User: What surface does this minibinder cover on its target, an ArsR family transcriptional regulator from Pseudomonadota?

Target: MTTSSPLQAEQMRRAAGQAVAALKVLANEDRLLLMCQLSQTEMCVSELEEALDIRQPTLSQQLGVLRNEGVVSTRREGKRVYYRVADPRLLEMLGLMYQLYCPKE

Starting binder: NRVVRELYRIVRIAERVFSGEYVLYGLAIFRRKLAAIEAALESGRSSSSYDRFRFRQGANILYQGFREAGLPEIARALRRLAKELLAQ

Computed backbone of the complex, before any changes:
């Protein structure tokens, strides 16, 4: 058993900071819906607009936030840019949130 | 169940083809949830919405992995079979 130390407390604080940053990314209804959808299938902007009730320019703004935070990745196919969730820790968080909050329908 | 057998065949291909940390994470989720959905079908029960959600997440990761590995036919087969399974 290792002793509790100032270094262990500092490591925990850094971990808490990373967790808070992830929570802040998800602390917006539109961003949460985007992440849930994109974790299940990659989509381009037009497909997301059809799948979710998120209008322009809000949709593009929120996708920009997600991309700037590094929680989604993109690939280009012709003129379209497809988005997907690429962070395993966020996949776990989305799974837990789905389990706890989504109705069984 | 034919769809389950075909999906396990794709799992075995994925095990041979992939070595990246993220895609192997997706494979683990996919395998685990495939087994859970299979068990539900064998018992005559509906799979949980949580298992189906996670199954789709795993399938999505594997779909991208197969495309990036230059195996688009396998990627398309995976997507079709995953949808077919969830329709059961």
């Amino acid at each position: 058993m290792t002793t509790s130390s100032p270094l262990q407390a500092e490591q925990m604080r850094r971990a808490a900071g990373q967790a808070v940053a992830a929570l802040k990314v998800l602390a917006n209804e539109d961003r949460l819906l985007l992440m849930c959808q994109l974790s299940q299938t990659e989509m381009c902007v037009s497909e997301l607009e059809e799948a979710l009730d998120i209008r322009q320019p809000t949709l593009s703004q929120q996708l920009g936030v997600l991309r700037n935070e590094g929680v989604v990745s993109t690939r280009r196919e012709g003129k379209r840019v497809y988005y997907r969730v690429a962070d395993p820790r966020l996949l776990e968080m989305l799974g837990l949130m789905y389990q706890l909050y989504c109705p069984k329908e | 169940n034919r769809v389950v057998r075909e999906l396990y065949r794709i799992v075995r291909i994925a095990e041979r083809v992939f070595s990246g940390e993220y895609v192997l994470y997706g494979l683990a989720i996919f395998r685990r949830k495939l087994a859970a959905i299979e068990a539900a079908l064998e018992s005559g029960r509906s799979s949980s919405s949580y298992d189906r959600f996670r199954f789709r997440q795993g399938a999505n990761i594997l779909y991208q992995g197969f495309r990036e590995a230059g195996l688009p036919e396998i990627a398309r087969a995976l997507r079709r079979l995953a949808k077919e399974l969830l329709a059961q």

Advisor: It covers a helical patch, from Cys36 to Gln40 and Pro88 to Gln99, and a charged edge that includes Glu42, Arg75, Glu77 and Arg84. The binder reaches these mainly with helix 3, helped by Tyr22 and Tyr25 on helix 2. All complexes here are computer models, and all outcomes are predictions, not measurements.

User: What do the binder mutations Ser49Thr and Phe53Leu do in the first round?

Advisor: Predicted affinity decreases sharply. On helix 3, Phe53 lies against the target's Cys36, Gln40, Leu94, Gly95 and Tyr98, while Ser49 only grazes Tyr98 and Pro103. The variant cannot be placed reliably. Leucine may be too small to replace the ring, though the mutations are not separated.

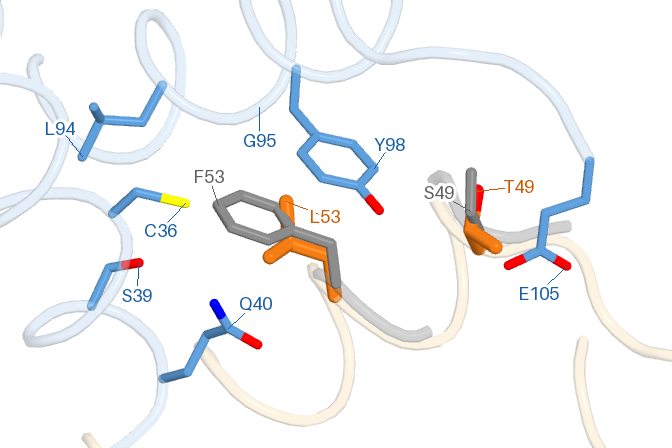
Phe53Leu and Ser49Thr near target Gln40, Gly95 and Tyr98, with old side chains gray, new ones orange and target residues blue. Here and below, any dashes link polar atoms that lie close in one sampled model; the description keeps to bonds found in a majority of the models.

User: What about Asn60Ala and Gln64Ser, further along helix 3?

Advisor: The modelled interaction gets stronger, making this the running best. Ala60 gives up asparagine's hydrogen bonds to the target backbone at Leu38 and Glu42 but still touches Gln40. Ser64 keeps the hydrogen bond to target Arg84. Binder Tyr63 now meets target Glu42, while Phe53 leaves target Cys36 and Leu94. Smaller side chains may let the helix settle more comfortably.

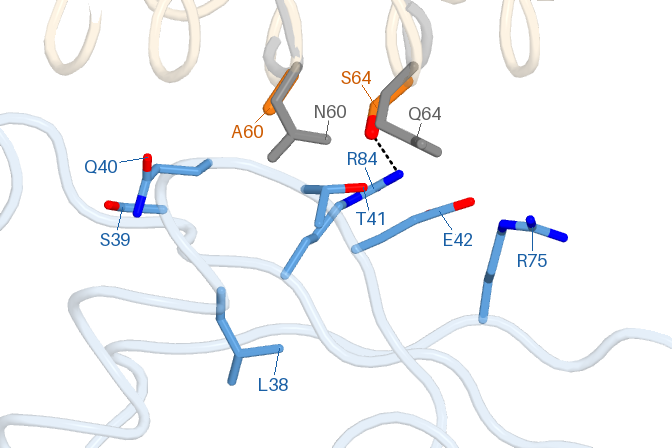
Asn60Ala and Gln64Ser beside target Gln40, Glu42 and Arg84.

User: Building on that, how do Phe53Asp and Arg54Met fare?

Advisor: Predicted affinity decreases greatly, and no dependable binding arrangement emerges. Binder Arg54 normally forms a salt bridge with target Glu92 and a hydrogen bond to the backbone of Leu91. Methionine cannot replace these, and aspartate puts a charge where the ring lay, so both could contribute.

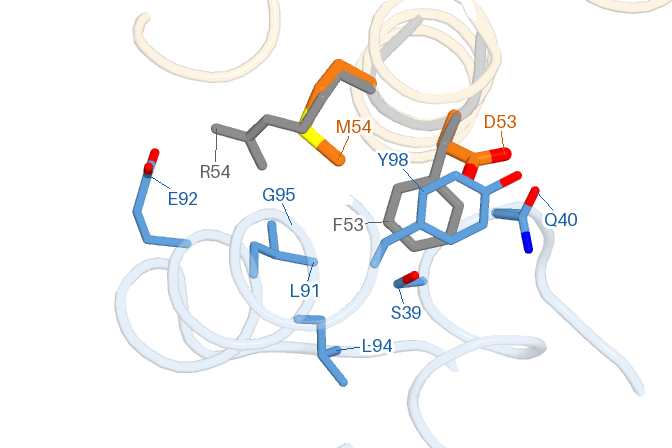
Phe53Asp and Arg54Met overlaid on the earlier pose, near target Gln40, Glu92 and Tyr98.

User: And Phe53Tyr with Arg54Lys?

Advisor: The modelled interaction gets much weaker. Tyr53 keeps the ring contacts and adds a hydrogen bond to target Ser39, but binder Gln57 loses its own bond there. Lys54 retains the salt bridge to target Glu92 without the Leu91 backbone bond, and binder Tyr25 loses its bond to target Pro88. Preserving ring and charge is apparently not enough.

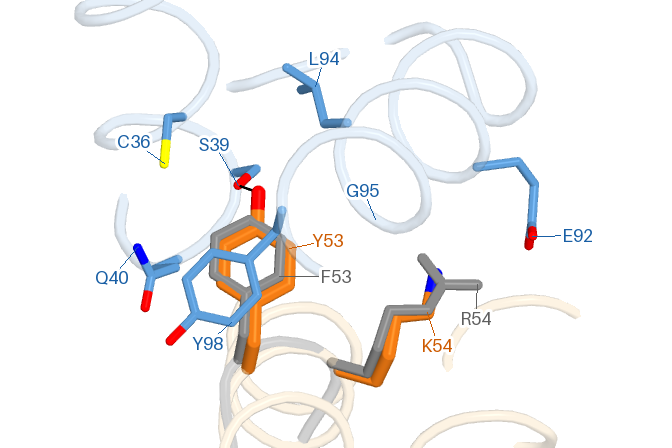
Phe53Tyr and Arg54Lys with target Ser39, Glu92 and Tyr98.

User: What happens with Tyr22Leu and Phe53Val?

Advisor: There is a large decrease in predicted affinity, and the binder's placement becomes uncertain. Tyr22 ordinarily hydrogen bonds to the target backbone at Val85 and rests against Ala86, Pro88 and Leu91. Shrinking both aromatic residues probably removes too much packing, along with that bond.

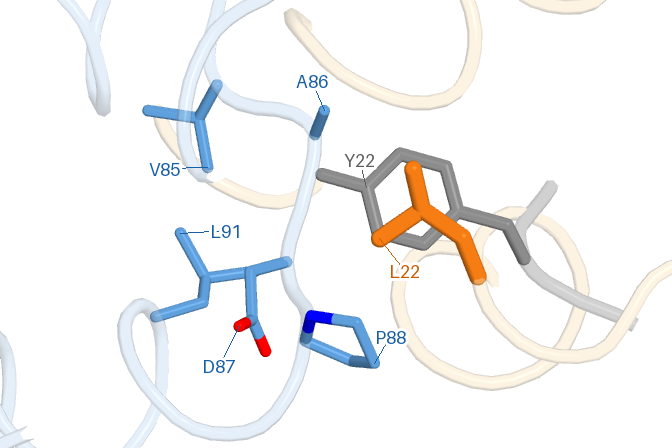
Tyr22Leu beside target Val85, Pro88 and Leu91.

User: How about Ser64Asn and Arg76Glu?

Advisor: Predicted affinity decreases. Asn64 still touches target Arg84 but lacks serine's hydrogen bond. Position 76, on binder helix 4, makes no lasting target contact either way. The lost bond is a plausible cause, although the charge reversal could act indirectly.

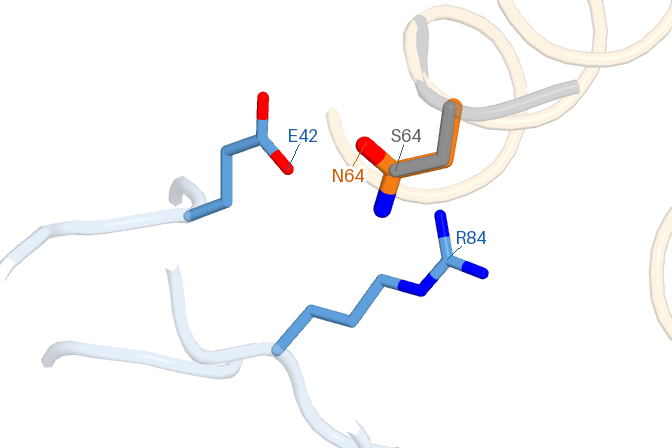
Ser64Asn near target Glu42 and Arg84.

User: What comes of Phe53Glu and Ile61Met?

Advisor: The modelled interaction becomes far weaker, with no trustworthy fit to inspect. In the running best, Ile61 on helix 3 touches target Leu91, and Phe53 covers target Gln40, Gly95 and Tyr98. Glycine leaves a flat spot on a helix, which likely suits a ring better than a carboxylate. Methionine's share is unknown.

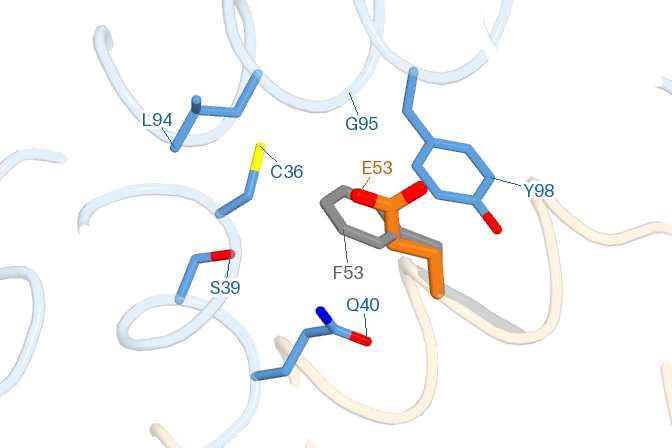
Phe53Glu superimposed on the earlier pose, near target Gln40, Gly95 and Tyr98.

User: And Ser49Trp with Phe53Trp?

Advisor: Predicted affinity decreases steeply. Trp49 touches target Tyr98 as serine did, while Trp53 keeps the ring contacts, reaches target Leu94 and gains a backbone-mediated hydrogen bond with Gln40. However, binder Arg56 and Ala60 come off target Gln40, and Ile61 off target Leu91. The added bulk may lever helix 3 out of position.

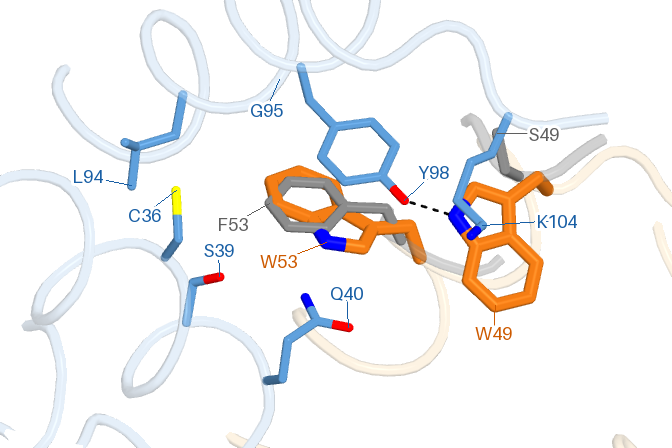
Ser49Trp and Phe53Trp against target Gln40, Leu94 and Tyr98.

User: What do Tyr25Phe and Arg45Glu do?

Advisor: Predicted affinity is essentially unchanged, so the running best stays. Phe25 still sits against target Pro88, Leu91 and Glu92, without tyrosine's hydrogen bonds to Glu92 and the Pro88 backbone. Binder loop position 45 has no persistent target contact. This suggests that packing matters more than the hydroxyl at position 25.

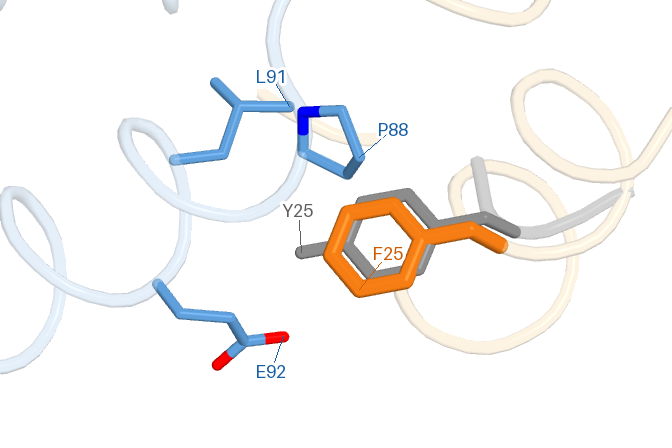
Tyr25Phe against target Pro88, Leu91 and Glu92.

User: How does a round with Val3Pro and Ser46Arg go?

Advisor: Predicted affinity increases, and both mutations are carried forward. Neither position 3, in helix 1, nor position 46, in a loop, steadily contacts the target before or after. Elsewhere, Ser64 switches its hydrogen bond from target Arg84 to Glu42, and Gln57 gains packing against target Leu91. The contacts do not show how either mutation helps.

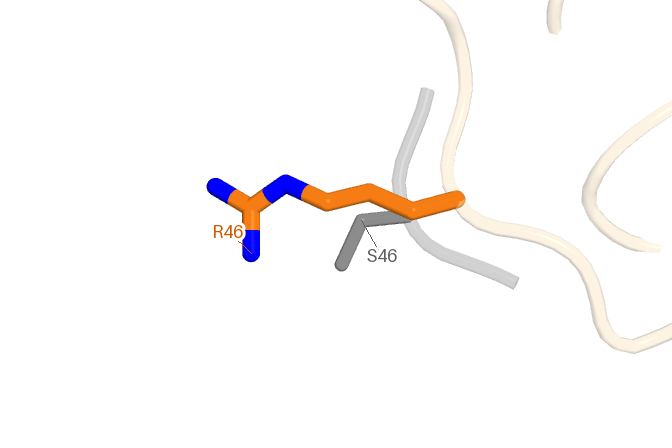
Ser46Arg, with no target residue near enough to draw.

User: What about Pro3Val and Ser64Gln?

Advisor: The modelled interaction gets weaker. Gln64 leans on target Arg84 instead of bonding to Glu42, and binder Ala60 and Tyr63 lose touch with target Gln40 and Glu42, respectively. Position 3 remains outside the interface. This fits a preference for serine at 64, though removing the proline may also count.

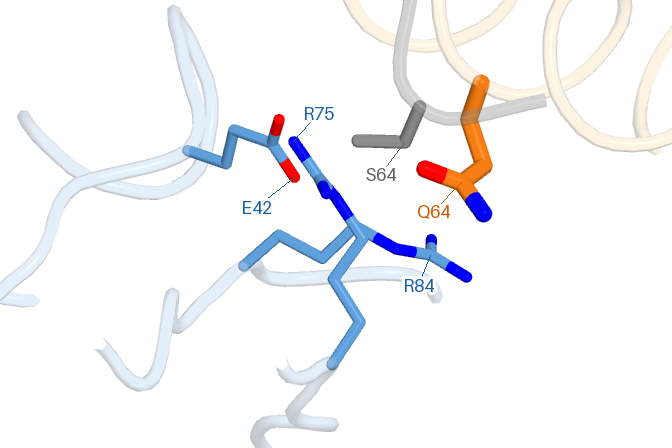
Ser64Gln near target Glu42, Arg75 and Arg84.

User: And Tyr25Met with Ala60Leu?

Advisor: The modelled interaction holds about level, and neither is kept. Met25 preserves packing against target Pro88, Leu91 and Glu92 without the hydrogen bonds. Leu60 spreads over target Ser39 through Glu42, while binder Tyr63 and Ser64 let go of Glu42. Both positions seem to tolerate other nonpolar residues, unless their effects cancel.

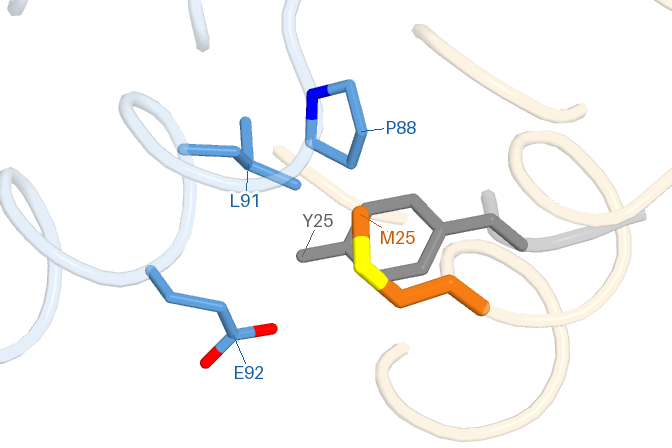
Tyr25Met beside target Pro88, Leu91 and Glu92.

User: What follows from Arg54Tyr and Gln57Asn?

Advisor: Predicted affinity decreases. Tyr54 bonds to the backbone of target Glu92 and touches Gly95, but the salt bridge is gone. The shorter Asn57 bonds to target Ser39 and Gln40 and no longer reaches Leu91. Both original residues bonded to that leucine's backbone, and the new contacts apparently do not compensate.

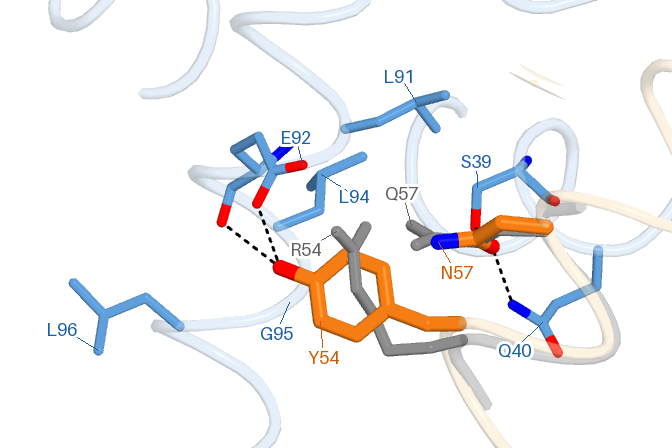
Arg54Tyr and Gln57Asn among target Ser39, Gln40, Leu91 and Glu92.

User: How do Ser64Thr and Glu68Asp fare?

Advisor: They weaken the modelled interaction. Thr64 loses the hydrogen bond to target Glu42, and Asp68, also on helix 3, loses the salt bridge to target Arg84, although binder Arg67 gains one with Glu42. Aspartate is probably too short, and threonine's branch may fit awkwardly.

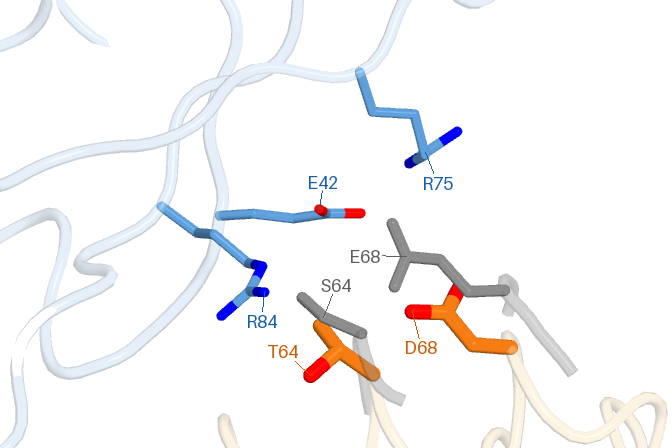
Ser64Thr and Glu68Asp near target Glu42, Arg75 and Arg84.

User: What about Ser49Val and Glu68Gln?

Advisor: Predicted affinity decreases by a wide margin. Val49 touches target Tyr98 as serine did, but neutral Gln68 only brushes target Arg84, and Ser64 turns from target Glu42 to that arginine. The missing salt bridge is a likely contributor, though valine cannot be cleared.

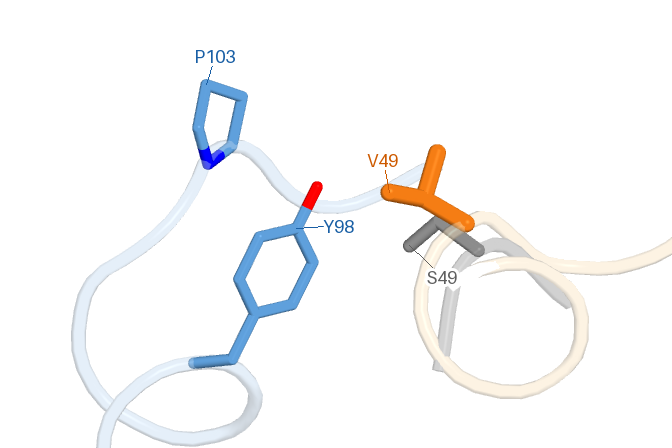
Ser49Val beside target Tyr98 and Pro103.

User: And Tyr25Phe with Ala60Asn?

Advisor: The modelled interaction gets weaker. Phe25 again keeps its packing and drops its hydrogen bonds. Asn60 regains bonds to the target backbone at Leu38 and Glu42, while Ser64 shifts from target Glu42 to Arg84. Since Tyr25Phe was tolerated in another pairing, suspicion falls on asparagine, whose bonds may not repay the cost of shedding water.

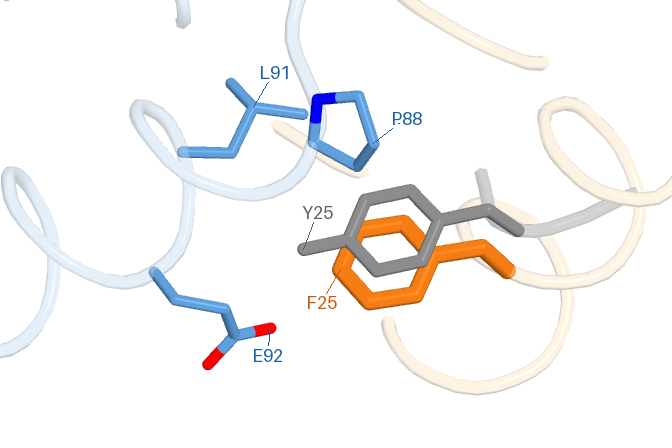
Tyr25Phe with target Pro88, Leu91 and Glu92.

User: What do Ile29Asn and Arg54Lys do?

Advisor: Predicted affinity decreases markedly. Ile29, on helix 2, only skims target Glu92, and Asn29 has no stable contact. Lys54 keeps the salt bridge but loses the bond to the target's Leu91 backbone, and Tyr25 again loses its bond to target Pro88. Both lysine variants share this pattern, suggesting that arginine's branched head group matters, though neither isolates it.

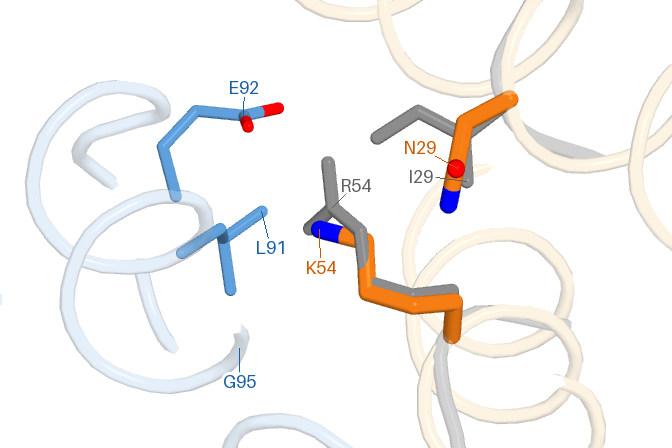
Ile29Asn and Arg54Lys near target Leu91, Glu92 and Gly95.

User: How about Ile74Val and Lys83Glu?

Advisor: The modelled interaction gets stronger, giving a new running best. Both positions lie on binder helix 4 and make no sustained target contact before or after, so the contacts leave this gain unexplained.

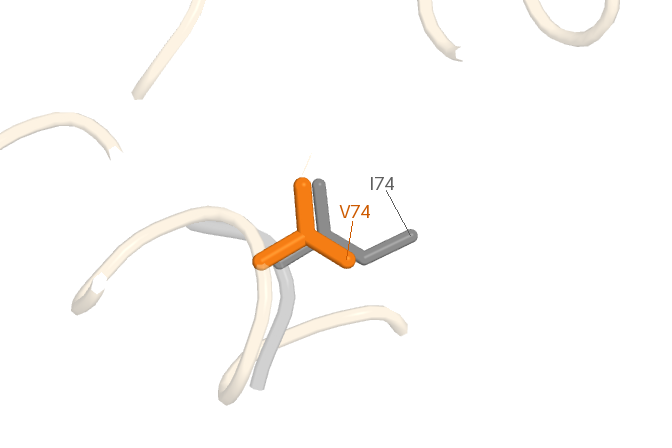
Ile74Val, with no target residue close enough to show.

User: Which design is best overall?

Advisor: The one carrying Val3Pro, Ser46Arg, Asn60Ala, Gln64Ser, Ile74Val and Lys83Glu. Its predicted affinity is far above the starting binder's, and its interface is modelled with confidence.

Final binder: NRPVRELYRIVRIAERVFSGEYVLYGLAIFRRKLAAIEAALESGRRSSSYDRFRFRQGAAILYSGFREAGLPEVARALRRLAEELLAQ

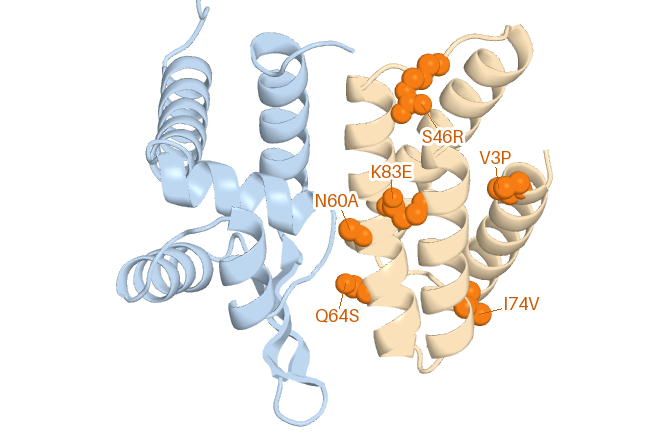
The final complex, with the target pale blue, the binder pale orange and side chains that differ from the start as orange spheres.

User: So what does this target want from a binder?

Advisor: The predictions favor phenylalanine at binder position 53, over target Gln40, Gly95 and Tyr98, and arginine at 54, engaging both target Glu92 and the Leu91 backbone. Around them, they favor Gln57 spanning target Ser39 and Leu91, Tyr22 against target Val85 to Pro88, and a sizeable packing residue at 25, where the hydroxyl seems optional.

Toward the charged edge, they favor a nonpolar residue at binder position 60, serine at 64, and glutamate at 68, with the charge and reach to pair with target Arg84.

Because mutations came in pairs, these preferences are inferences. The predictions argue against smaller, larger or acidic residues at 53, lysine or uncharged residues at 54, asparagine at 60, enlarging 64, and shortening or neutralizing 68.